# Designing a minibinder against a Chloroflexota ferric uptake regulator

This site posed a problem of mixed chemistry. Its helices and loops set leucine, isoleucine and alanine beside charged glutamate and arginine, so a binder had to cover nonpolar surface while accommodating polar neighbours. The target was the ferric uptake regulation protein from Chloroflexota, and the starting design was a 63-residue minibinder. All structures and binding effects described here were predicted by computation, not measured.

Target sequence: MAHHTAMLADLRHAGHRLTPQREIVLAVICESEGHISAEEILKRVRARYPYLNKSAVYRTLDLLAQLNLVNITDFGEGRALYEMHRDPHHHHLICRKCHKMNEVDERVFTSLEKKLLADYGFVADLDHFAIWGLCRKCSASRRK

Starting binder: PPPDPPFGFSEEELARMLRKAAGFSDASLERMYRILVRIAARHGLSTARLEELYREIRRRKRQ

Each variant was made from the running best and compared with it. All mutations were in the binder.

## 1. P6E and R42L

With P6E and R42L, the modelled interface deteriorated sharply. Binder Pro6, in the N-terminal loop, had only grazed target Arg48, while Arg42 in helix 2 had formed a salt bridge with target Glu23. Leucine cannot supply that charge, but the variant had no reliable placement, and neither mutation could be singled out.

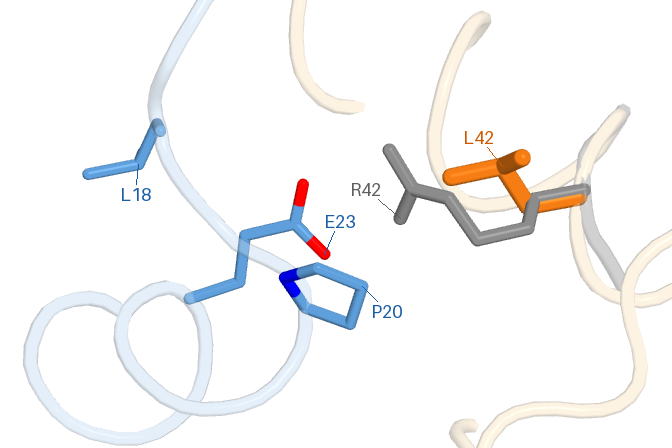
R42L overlaid on the earlier pose near target Leu18, Pro20 and Glu23, with the old side chain gray, the new one orange and target residues blue. Dashes in these pictures mark polar contacts in a single prediction; the text goes by what most predictions agree on, which may be fewer bonds.

## 2. R31M

R31M gave a far poorer predicted binder, with no dependable binding pose. In helix 2, binder Arg31 had rested against target Leu67 and Leu69 and hydrogen-bonded to the Leu67 backbone. Methionine offers length but no side-chain donor, suggesting that the hydrogen bond mattered.

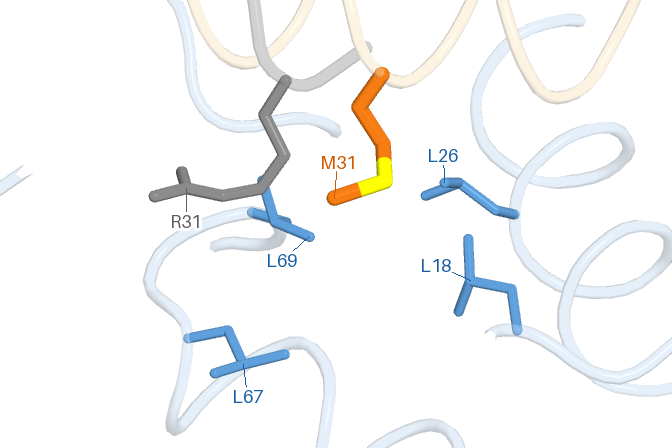
R31M near target Leu18, Leu26, Leu67 and Leu69.

## 3. I35V

I35V was expected to hurt binding. Binder Ile35 in helix 2 had nestled against target Leu18, whereas valine, one carbon smaller, only brushed Leu18 and Leu26. The shorter side chain probably left this nonpolar patch underfilled.

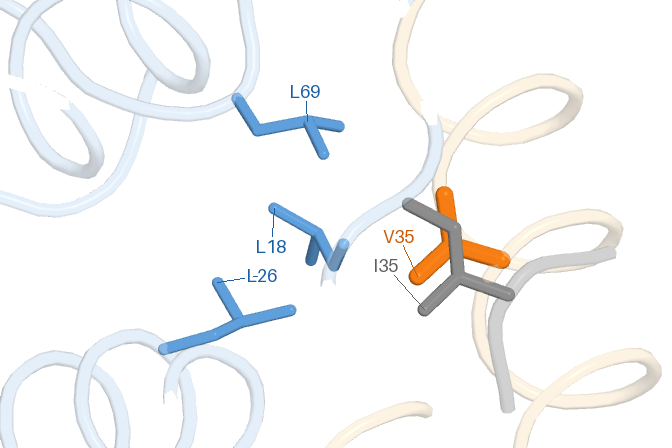
I35V near target Leu18, Leu26 and Leu69.

## 4. E13D

The modelled interface deteriorated with E13D. Binder Glu13 in helix 1 had made a salt bridge to target Arg48, despite lying near the like-charged target Glu31. Aspartate kept the charge but held no lasting contact, apparently lacking the reach.

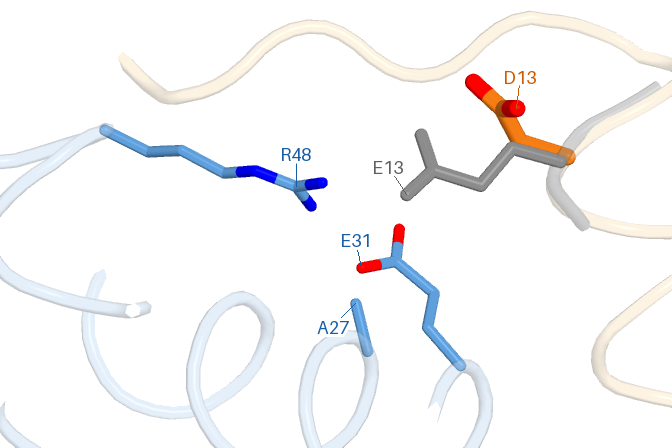
E13D near target Ala27, Glu31 and Arg48.

## 5. R31N

R31N made a poorer predicted binder. Asparagine preserved the hydrogen bond to the target Leu67 backbone but lost arginine's packing against Leu67 and Leu69. Together with the larger setback from methionine, this suggested that the position needed both a donor and a long side chain.

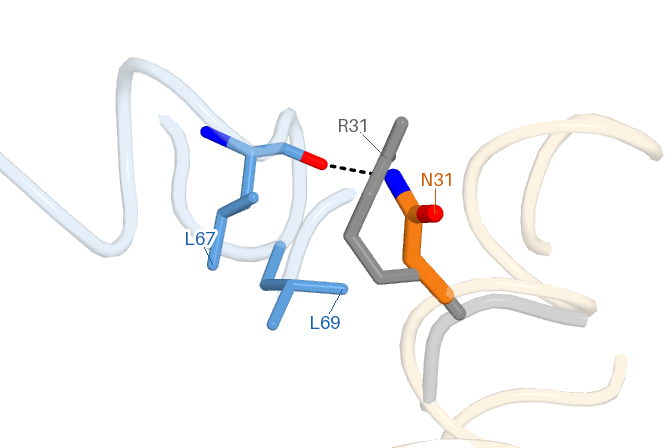
R31N beside target Leu67 and Leu69.

## 6. F24K and S25E

Together, F24K and S25E were expected to hurt binding greatly. In the loop between the binder's helices, Phe24 had lain against target Leu69, Met84 and His85, and Ser25 against target Asp87. No convincing pose remained. Replacing the ring with a charge, or putting an acid beside Asp87, could each have been costly.

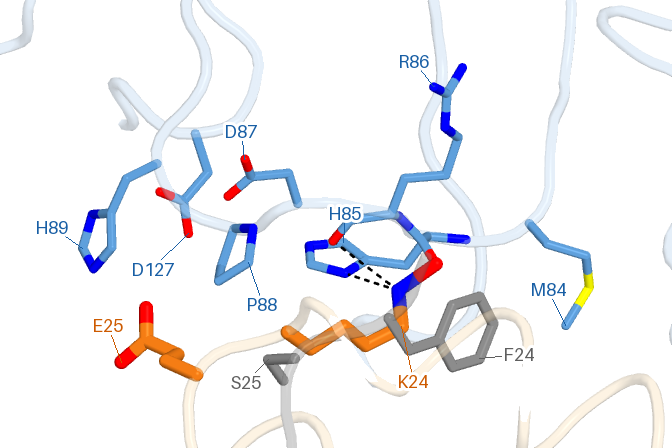
F24K and S25E near target Met84, His85, Arg86 and Asp87.

## 7. F7G

F7G left predicted binding about the same. Binder Phe7, in the N-terminal loop, had touched target Ile24, Arg48 and Tyr49, while glycine made no persistent contact. Elsewhere, binder Met32 gained packing against target Leu69, and binder Ser28 lost its packing against target Asn68. The ring seemed dispensable, but the starting design remained the running best.

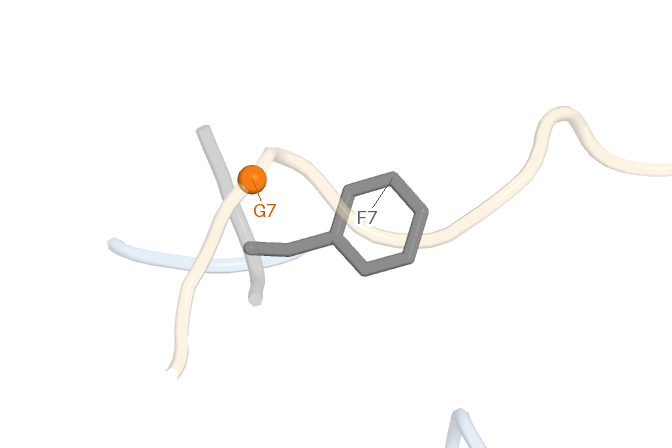
F7G, with the old binder overlaid on the new pose and no target residue close enough to draw.

## 8. F24L and R42Q

A far poorer predicted binder, whose position on the target was uncertain, resulted from F24L and R42Q. Leucine offered less surface than phenylalanine to target Leu69, Met84 and His85, and neutral glutamine could not form a salt bridge with target Glu23. The two effects could not be separated.

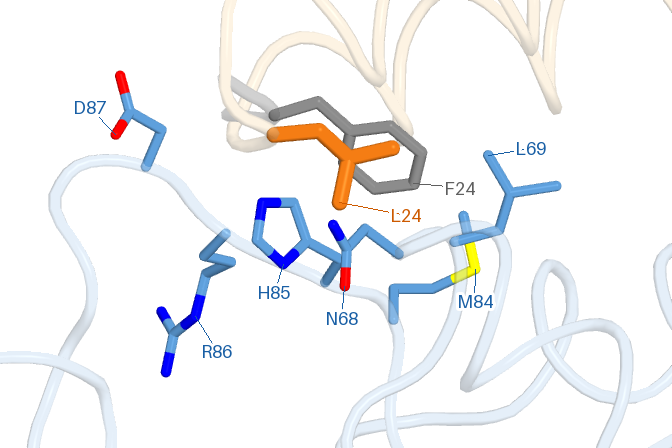
F24L overlaid on the earlier pose near target Leu69, Met84 and His85.

## 9. F9Q

Under F9Q, the modelled interface deteriorated severely and no trustworthy pose emerged. The ring of binder Phe9, in the N-terminal loop, had covered target Glu23, Ile24 and Ala27. Flexible, polar glutamine was presumably a poor substitute on this helical surface.

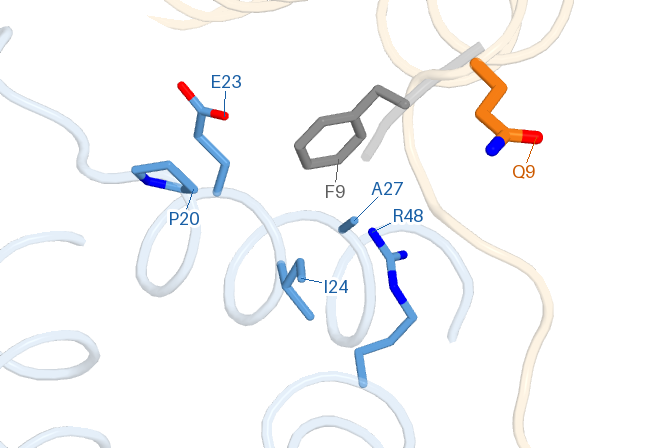
F9Q near target Glu23, Ile24, Ala27 and Arg48.

## 10. P6M

P6M was expected to hurt binding badly, and the variant could not be placed reliably. Binder Pro6's faint contact with target Arg48 did not explain this. Proline may have restrained the loop's shape, which would also fit the result for the variant containing P6E.

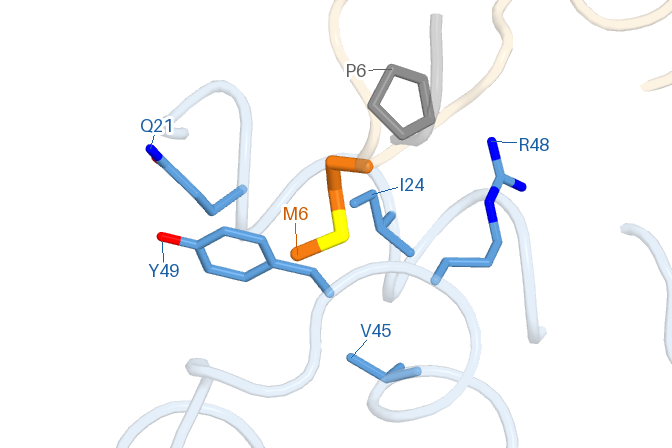
P6M overlaid on the earlier pose near target Ile24, Arg48 and Tyr49.

## 11. P5N and I39M

With P5N and I39M, the modelled interface improved, and this variant became the running best. Binder loop position 5 had no stable target contact before or after, and Met39 in helix 2 leaned on target Glu23 as isoleucine had. Binder Phe7 gained contact with target Gln21, and binder Phe9 with target Arg48. The loop may have settled differently, but neither mutation could be credited alone.

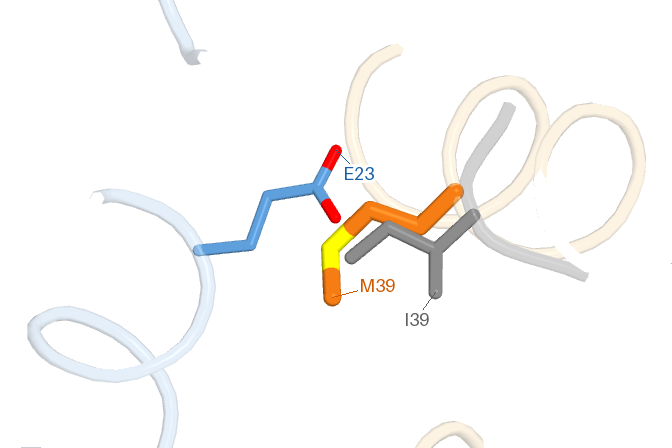
I39M beside target Glu23.

## 12. F9L

F9L produced a much poorer predicted binder. Phenylalanine had spanned target Glu23, Ile24, Ala27 and Arg48, but leucine kept no consistent contact. Binder Phe7 also lost target Gln21, while binder Lys20 gained a hydrogen bond to the target Cys30 backbone. With both glutamine and leucine faring badly, position 9 appeared to need a broad ring, beyond hydrophobicity alone.

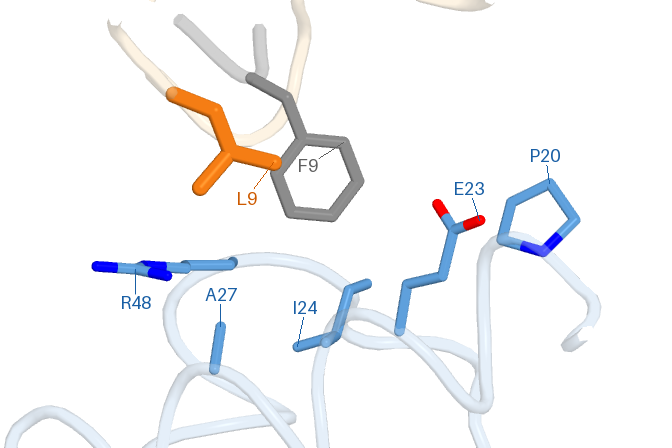
F9L near target Glu23, Ile24, Ala27 and Arg48.

## 13. S25L

Predicted binding was essentially unchanged by S25L, which was not kept. In the running best, binder Ser25 only skimmed target His85, and leucine did likewise, suggesting a peripheral position. Here too, the binder gained Lys20's bond to the target Cys30 backbone and lost Phe7's contact with target Gln21.

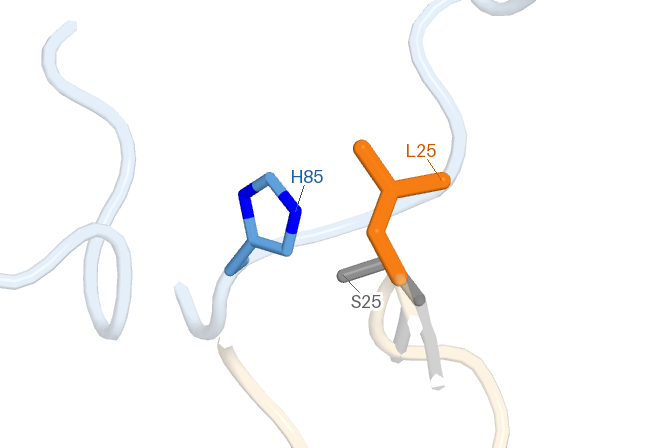
S25L beside target His85.

## 14. I35W and M39Y

The modelled interface deteriorated drastically with I35W and M39Y, leaving no credible pose. Binder Ile35 had sat against target Leu18, and binder Met39 against target Glu23. Large rings on successive turns of helix 2 may have crowded the interface, though either mutation could have been responsible.

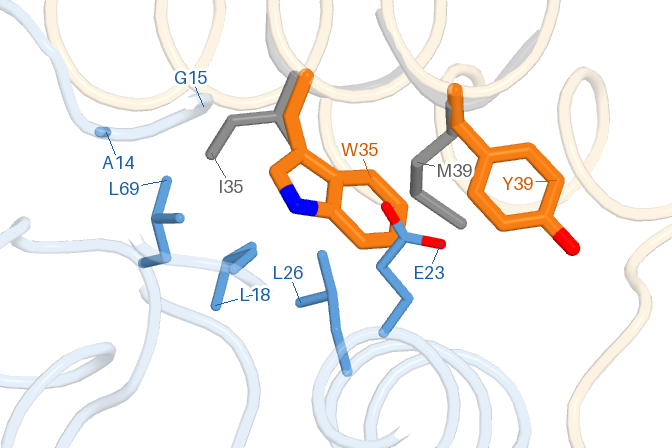
I35W and M39Y overlaid on the earlier pose near target Leu18, Glu23, Leu26 and Leu69.

## 15. H43Y

H43Y gave a better predicted binder and became the running best. Binder His43 in helix 2 had hardly reached target Glu23, whereas tyrosine hydrogen-bonded to it, plausibly because its hydroxyl extended farther toward the carboxylate. Binder Lys20 again gained its bond to target Cys30, and binder Phe7 lost target Gln21. Those shifts had also accompanied F9L and S25L, so the tyrosine bond was the likelier explanation.

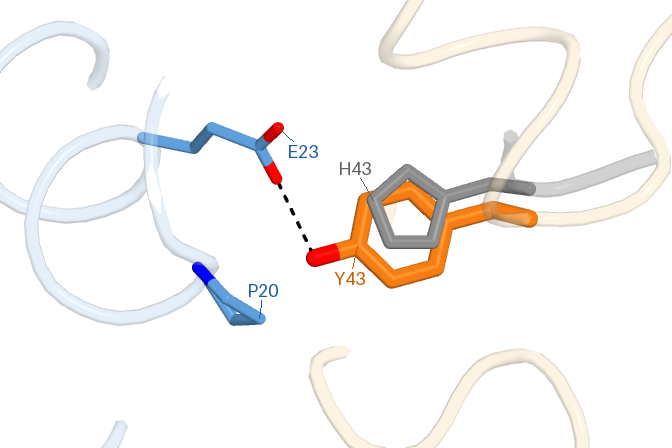
H43Y near target Pro20 and Glu23.

## 16. F7L and M17I

F7L with M17I was expected to hurt binding severely, and no pose was well supported. Binder Phe7 had contacted target Pro20, Ile24 and Tyr49, with a backbone hydrogen bond to Arg48. Binder Met17 in helix 1 had lain across target Leu26, Ala27 and Cys30. The earlier tolerance of F7G cast suspicion on the shorter, branched Ile17, but M17I was never tested alone.

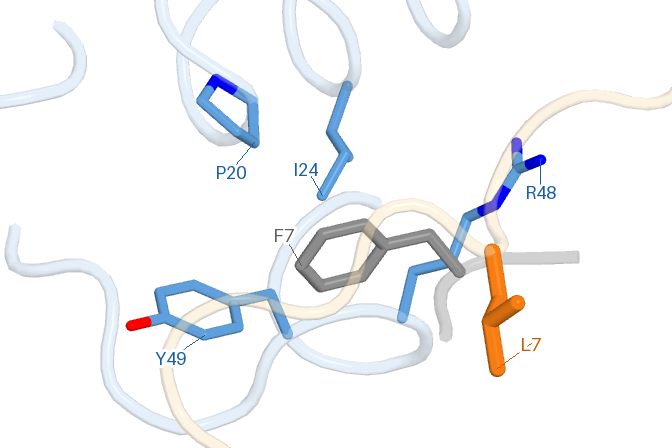
F7L overlaid on the earlier pose near target Pro20, Ile24, Arg48 and Tyr49.

## 17. R38N

R38N made little difference to predicted binding and was not carried forward. Asparagine kept the contact that binder Arg38, in helix 2, had made with target Arg17, and added a hydrogen bond to the target His16 backbone. The contacts did not explain why this brought no clear gain.

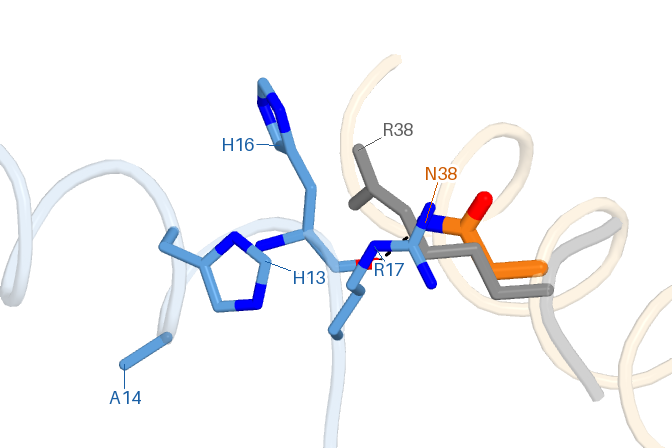
R38N near target His13, Ala14, His16 and Arg17.

## The overall best and what the predictions favored

The best design was variant 15, carrying P5N, I39M and H43Y. It was a far better predicted binder than the starting design, with a confidently modelled interface.

Final binder: PPPDNPFGFSEEELARMLRKAAGFSDASLERMYRILVRMAARYGLSTARLEELYREIRRRKRQ

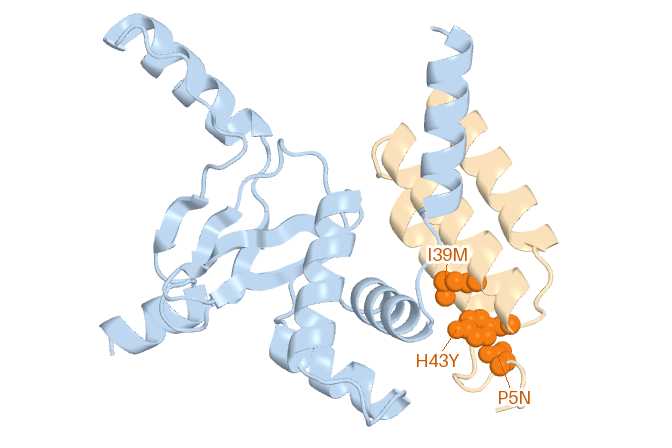
The final complex, with the target pale blue, the binder pale orange and side chains that differ from the start as orange spheres.

The predictions favored an aromatic ring at binder position 9, over target Ile24 and Ala27, and isoleucine over valine at 35, against target Leu18. Polar contacts seemed to need reach: binder Glu13 to target Arg48, binder Arg31 to the target Leu67 backbone, and binder Tyr43 to target Glu23.

Binder Met17 and Phe24 covered largely nonpolar patches, and binder Arg42 paired with target Glu23. Keeping them was favored, though each was changed only alongside another mutation. Asn5 and Met39 likewise had support only as a pair. Binder positions 7, 25 and 38 tolerated the single mutations tried.

The predictions argued against replacing binder Pro6 or Phe9, shortening the side chains at 13, 31 or 35, removing the donor at 31, and putting bulky rings at both 35 and 39.